The target is a zinc finger FPG/IleRS-type domain-containing protein from a Verrucomicrobiota bacterium.

Target sequence: MDQLLRLRGVIGQALEKSRQEKLIGNSLEARVTLKCDRKTLGSASKEELEEFFILSDLIIEDADEVSASVEKTPYAKCARCWRHRETVGQSTIHPDLCDRCESVVTTK

Starting nanobody, numbered sequentially like the target: EVQLVESGGGLVQTGDSLRLSCAASGSIDDIYSMAWFRQAPGKQRELVARVKSDGTTDYADFAKVRFTISRDTAKQTVYLQMSSLRPEDTAVYYCAVISYDGAYWGQGTQVTVSS

Backbone model:
Amino acid sequence: MDQLLRLRGVIGQALEKSRQEKLIGNSLEARVTLKCDRKTLGSASKEELEEFFILSDLIIEDADEVSASVEKTPYAKCARCWRHRETVGQSTIHPDLCDRCESVVTTK
Amino acid sequence: EVQLVESGGGLVQTGDSLRLSCAASGSIDDIYSMAWFRQAPGKQRELVARVKSDGTTDYADFAKVRFTISRDTAKQTVYLQMSSLRPEDTAVYYCAVISYDGAYWGQGTQVTVSS
Repeated sequence: MDQLLRLRGVIGQALEKSRQEKLIGNSLEARVTLKCDRKTLGSASKEELEEFFILSDLIIEDADEVSASVEKTPYAKCARCWRHRETVGQSTIHPDLCDRCESVVTTK
Repeated sequence: EVQLVESGGGLVQTGDSLRLSCAASGSIDDIYSMAWFRQAPGKQRELVARVKSDGTTDYADFAKVRFTISRDTAKQTVYLQMSSLRPEDTAVYYCAVISYDGAYWGQGTQVTVSS
């Protein structure tokens, strides 16, 4: 079985518990701390893992045992992608967009 | 539904001062930053000044000397003190609040500086 699919299952269980506890409304509002053996992640970038897990705010910690914990992300929501990103609010033209989305709308 | 309401705009002469105020009509949780933007006819909206939740401030080059942003954290109110106004400062001034749940914008207040 694909190792990333196992990790997605672990994260999914933590997210569902947090949703039932009313800590978050959806996965994009979560800050997820994933503890795992980092070789399980292969060469995937943090951004690729966030896309695969459907998360805004992923923290990866090296550990022997796999676990995931969830808290509400402190980051503001991007109006275009709805992910909560540290860079939202920093733009001099598009303060409601994250840096990635601002780049997209300004590139032709 | 929370609304931002700007006040303090108007018609003034070159060299005058104005103080803009922006207040939220209700509670906004977890404010990340509060800011003033402006838009002159035919131009893009541009940052004037911003204050973040940690108290740090950021100013556009044209505003660094002549304008001061401040906030009243107890009232969810942000101010812009504008001094030594010039005709090129003529614009609609918008208040913005960025929070965890999204962005809030005011309707704008017109500032017109005559020569």

Every structure and outcome we will see is computed, and none comes from a measurement.

## Variant 1

We begin with the binder mutations R50→T and Y100→F, and predicted binding weakens sharply relative to the starting design, our incumbent. In CDR2, R50 hydrogen-bonds to the target backbone at G89, Q90 and S91. In CDR3, Y100 bonds to the backbone of target E29 and packs against E29, K72, T73 and H84. Threonine probably lacks the reach and phenylalanine lacks the hydroxyl, but no reliable pose emerges to confirm either explanation.

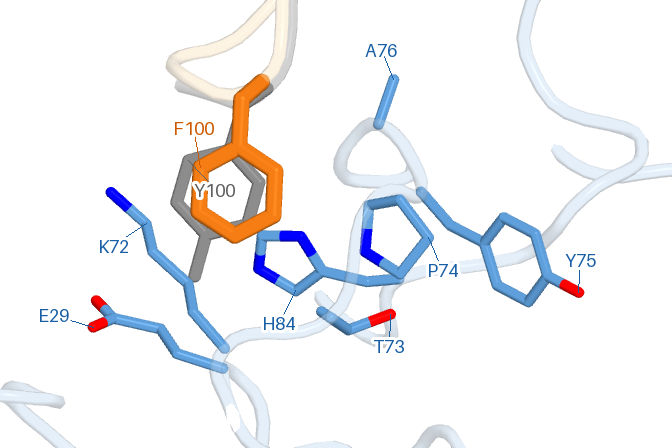
Y100→F overlaid on the incumbent's pose near target E29, K72 and H84, with the old side chain gray, the new one orange and target residues blue. The close-ups each come from a single predicted structure, whose polar contacts are dashed; some don't hold up in repeat predictions, and the text doesn't count them.

## Variant 2

Introducing K52→F and I98→T greatly lowers predicted affinity. K52, in CDR2, only grazes target Q90, whereas I98, in CDR3, rests against target G89 and P95. The smaller, polar threonine may suit that nonpolar contact poorly, though the variant's pose is uncertain.

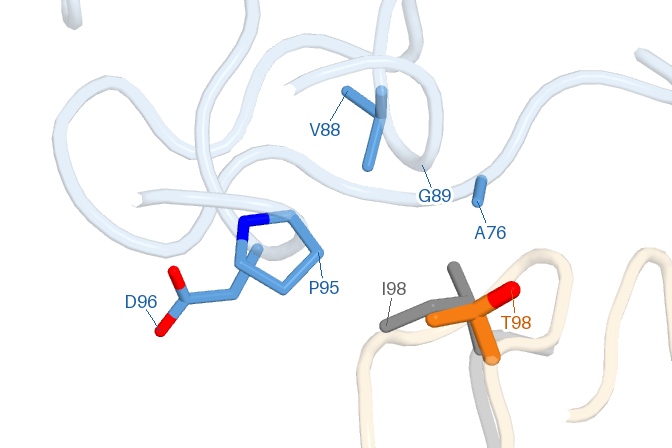
I98→T overlaid on the incumbent's pose near target G89 and P95.

## Variant 3

With R50→L and Y100→L, computed affinity declines steeply. Neither leucine side chain can form hydrogen bonds, and an aromatic ring is gone too. No dependable complex emerges, and we cannot divide the blame.

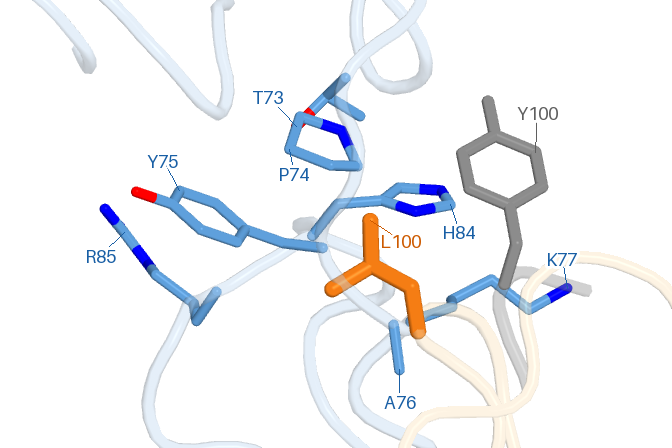
Y100→L overlaid on the incumbent's pose near target T73 and H84.

## Variant 4

Against the incumbent, D30→L with R50→K loses on predicted affinity. D30, in CDR1, has only a marginal contact with target K72. Lysine keeps the charge at position 50 but lacks arginine's branched array of hydrogen-bond donors. That may matter, although the pose is unresolved and leucine could contribute.

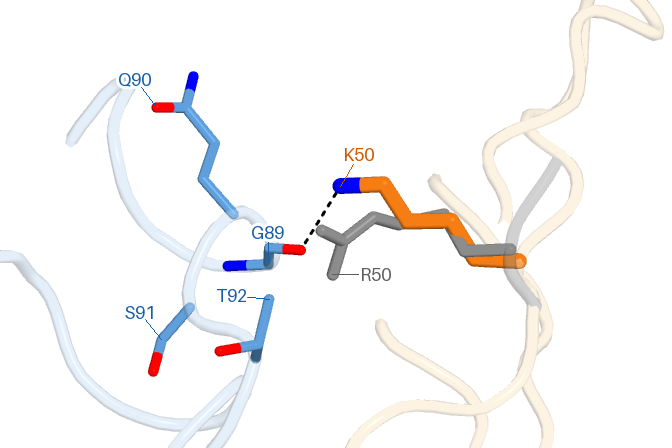
R50→K beside target G89, Q90, S91 and T92.

## Variant 5

The effect of D101→A is improved predicted binding. Both residues at this CDR3 position merely brush target K77, while binder Y32 gains packing against target P74. Perhaps the loops settle differently, but the local contacts don't explain the gain. We carry A101 forward.

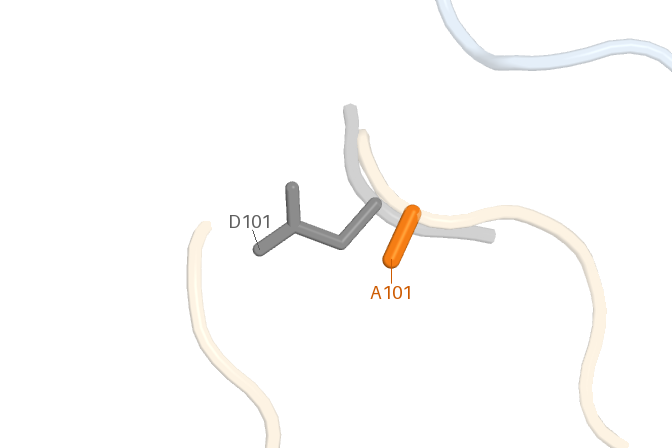
D101→A, with no target residue near enough to draw.

## Variant 6

With Y32→H, predicted binding is essentially unchanged. In the incumbent, this CDR1 tyrosine bonds to the backbone of target P74 and packs against P74, Y75 and A76. Histidine, also a polar ring, preserves all but the P74 packing, which apparently suffices. The incumbent stays.

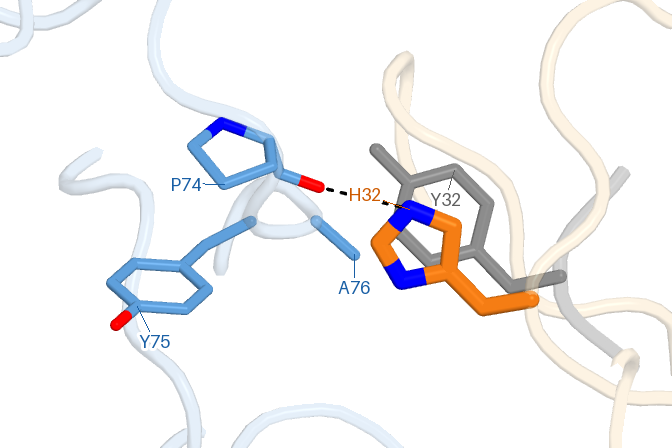
Y32→H beside target P74, Y75 and A76.

## Variant 7

Introducing I98→L and Y100→S sharply lowers computed affinity. Leucine shifts the branch point facing target G89 and P95, and serine removes the ring lying against target K72, T73 and H84. Either could spoil the fit, and there is no trustworthy pose to inspect.

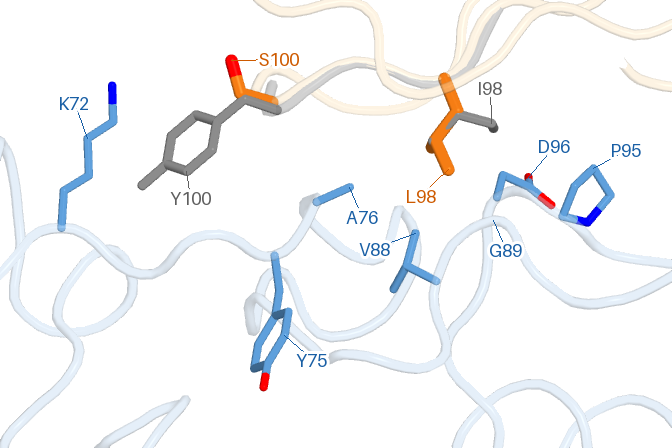
I98→L and Y100→S overlaid on the incumbent's pose near target K72, G89 and P95.

## Variant 8

For R50→Y with I98→F, predicted affinity declines heavily. Rigid rings replace both the arginine that bonds to target G89 through S91 and the compact isoleucine against P95. Crowding and lost hydrogen bonds are plausible, but the complex cannot be modelled reliably.

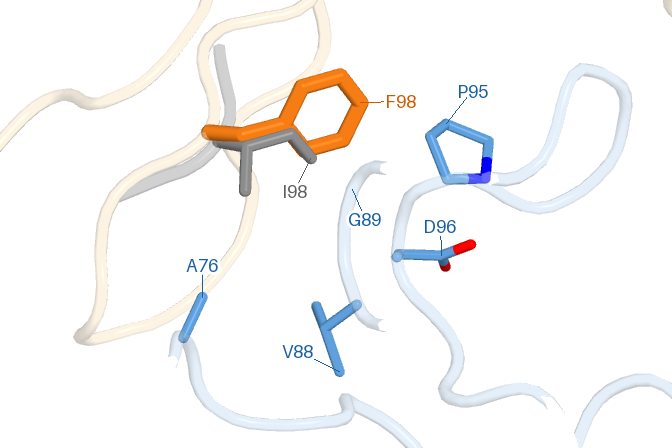
I98→F overlaid on the incumbent's pose near target G89 and P95.

## Variant 9

The I98→S and S99→L variant loses badly on predicted affinity. Serine offers little surface to target G89 and P95, while leucine adds bulk at a CDR3 position that only skims target A76 and K77. With the pose uncertain, both remain suspects.

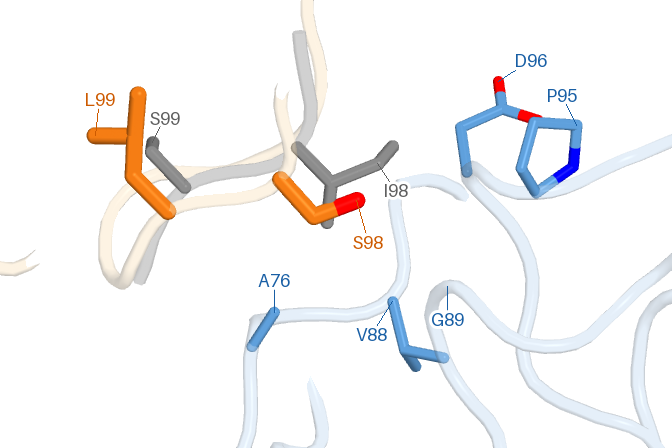
I98→S and S99→L near target A76, G89 and P95.

## Variant 10

Combining Y32→H and S99→A improves predicted binding. H32 again holds target P74 through A76, and A99 stays at the margin of A76 and K77. Elsewhere, binder D30 gains a salt bridge to target K72. Since Y32→H alone was neutral, alanine probably makes the difference, perhaps indirectly through loop shape. Both mutations join the incumbent.

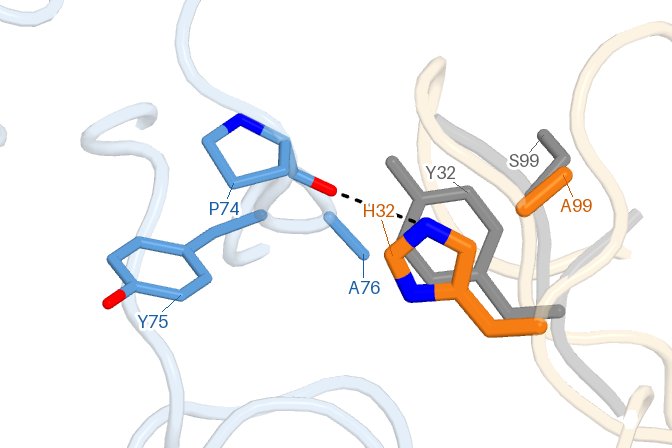
Y32→H and S99→A near target P74, Y75 and A76.

## Variant 11

With R50→W and I98→Q, modelled binding is much weaker. Tryptophan has a single donor where arginine bonds to three target residues, and glutamine brings a polar amide toward target P95. Both look like mismatches, though no convincing pose is available.

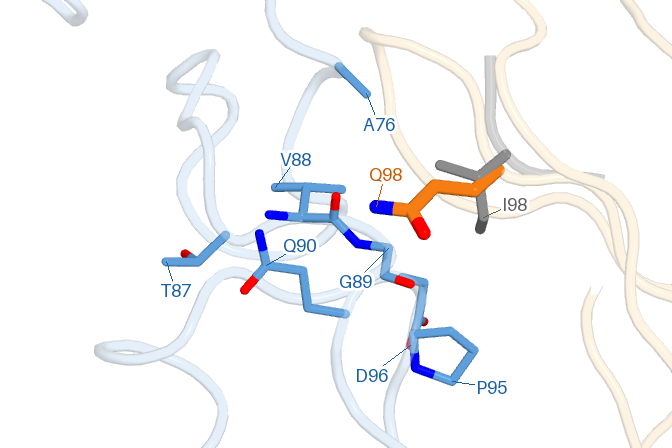
I98→Q overlaid on the incumbent's pose near target G89 and P95.

## Variant 12

Introducing R50→H and A101→G greatly lowers predicted affinity. Histidine may be too short to span the target backbone from G89 to S91, and glycine may loosen CDR3 near target K77. Again, the binder finds no well-defined placement.

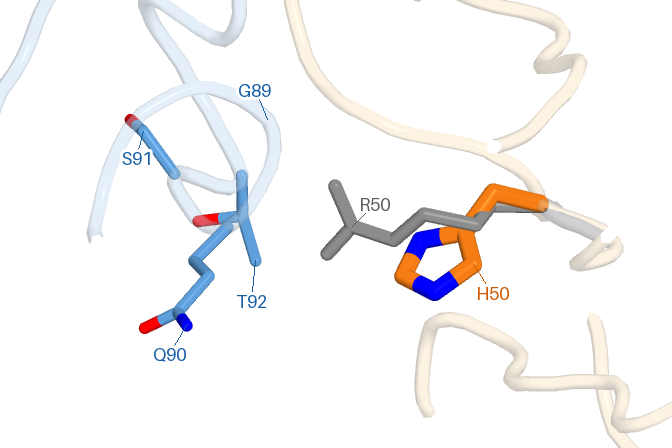
R50→H overlaid on the incumbent's pose near target G89, Q90 and S91.

## Variant 13

For Y100→V with A103→Y, computed affinity declines sharply. Valine keeps a backbone bond to target K77, adds one to H84 and touches P74, but gives up tyrosine's E29 bond and its packing on K72, T73 and H84. In CDR3, Y103 retains alanine's contact with target D96 and adds A79, while binder H32 loses target A76. The new contacts apparently fail to compensate.

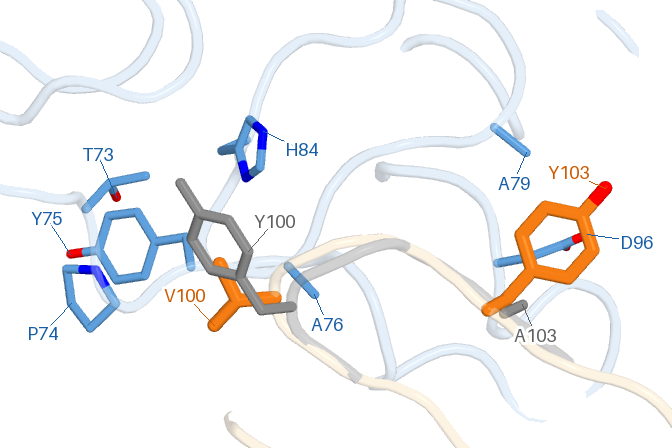
Y100→V and A103→Y near target P74, A79, H84 and D96.

## Variant 14

Against the incumbent, A99→Y loses heavily on predicted affinity. Tyrosine gains no real hold on target A76 or K77, and the salt bridge from binder D30 to target K72 disappears. This single mutation suggests that bulk here disturbs the neighboring loops.

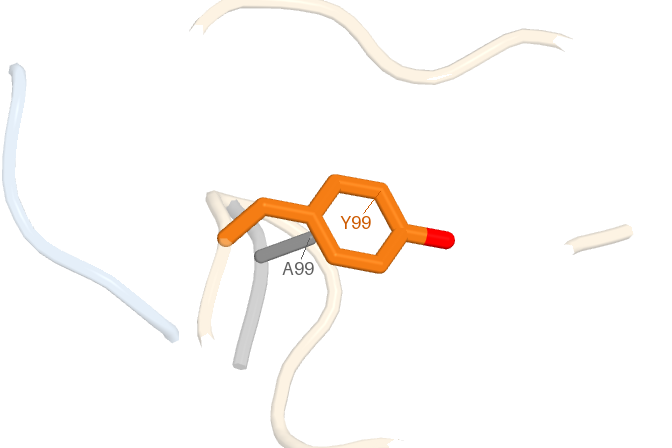
A99→Y, with no target residue near enough to draw.

## Variant 15

The effect of Y100→W with G102→P is greatly reduced predicted binding. Tryptophan packs against target E29, K72 and H84 and bonds to the backbone of T73 instead of E29. Proline presses on target K77, which glycine hardly reached, and the backbone bond between position 100 and K77 is lost. Either mutation could have shifted CDR3.

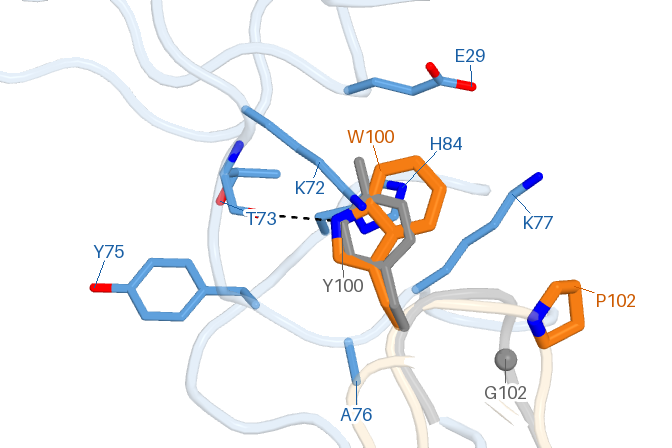
Y100→W and G102→P near target E29, K72, K77 and H84.

## Variant 16

With D29→S and Y100→W, predicted binding improves. Binder position 29, in CDR1, makes no stable target contact before or after. Tryptophan makes the same side-chain contacts as in the previous variant, but now its backbone keeps the bond to target K77 and adds one to H84. That points to proline as the earlier problem and suggests that the larger ring fits well, although serine may also contribute. We carry both mutations forward.

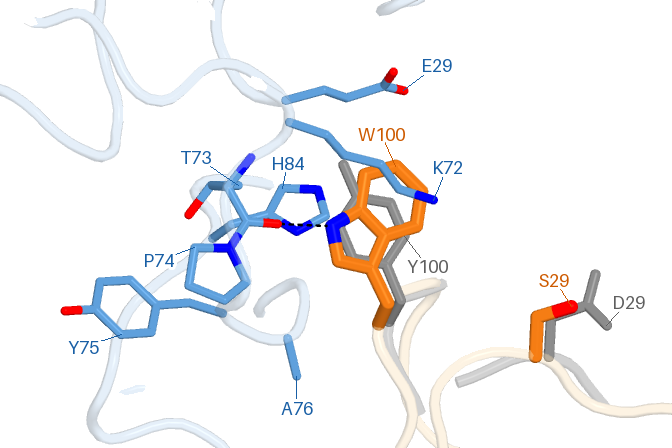
Y100→W and D29→S near target E29, K72, T73 and H84.

## Variant 17

Introducing D30→E and W100→T lowers predicted affinity. Glutamate keeps the charge but loses the salt bridge to target K72, so length seems to matter. Threonine retains the backbone bonds to target K77 and H84, yet loses tryptophan's packing and its T73 bond. Both losses plausibly count, and the incumbent stays.

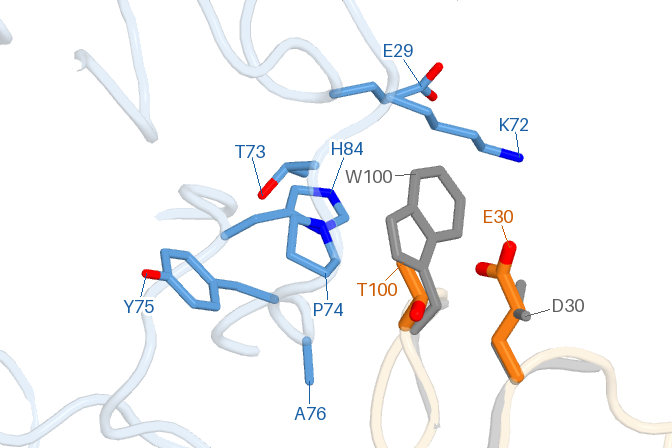
W100→T and D30→E near target E29, K72, T73 and H84.

## What the target favors

The best design is variant 16, which carries D29→S, Y32→H, S99→A, Y100→W and D101→A. It has a confidently modelled interface and is predicted to bind far better than the start.

Final sequence: EVQLVESGGGLVQTGDSLRLSCAASGSISDIHSMAWFRQAPGKQRELVARVKSDGTTDYADFAKVRFTISRDTAKQTVYLQMSSLRPEDTAVYYCAVIAWAGAYWGQGTQVTVSS

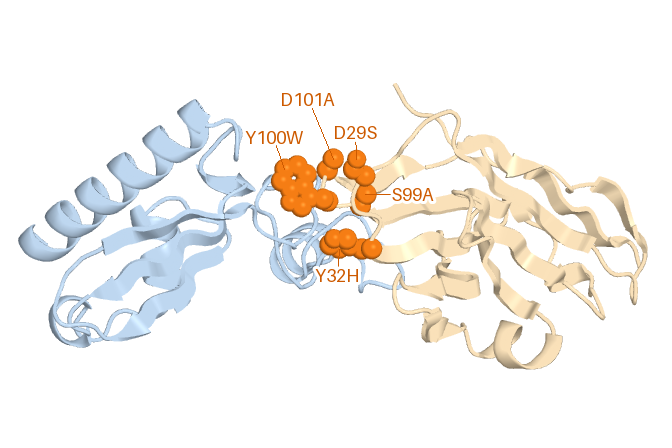
The whole final complex, with the target pale blue, the binder pale orange and side chains that differ from the start as orange spheres.

The predictions favor a binder that pairs hydrogen bonds to the target's loop backbone with closely fitted packing. At position 100, that means a large ring with a donor, tryptophan or tyrosine, against target K72 and H84. Arginine suits position 50, facing target G89 through S91, and isoleucine suits position 98, against G89 and P95. Every replacement of these two fared worse, though always alongside another mutation.

In CDR1, the predictions favor aspartate at 30 for target K72, and histidine or tyrosine at 32 for P74 through A76. Binder A103 meets target D96, while framework residues F37, Q44, L47 and W105 together cover target T92, I93 and P95. These framework positions were never varied.

Finally, the predictions favor small residues around the CDR3 anchor, with alanine at 99 and 101. They argue against bulk at 99, against losing the ring at 100 and, more tentatively, against proline at 102.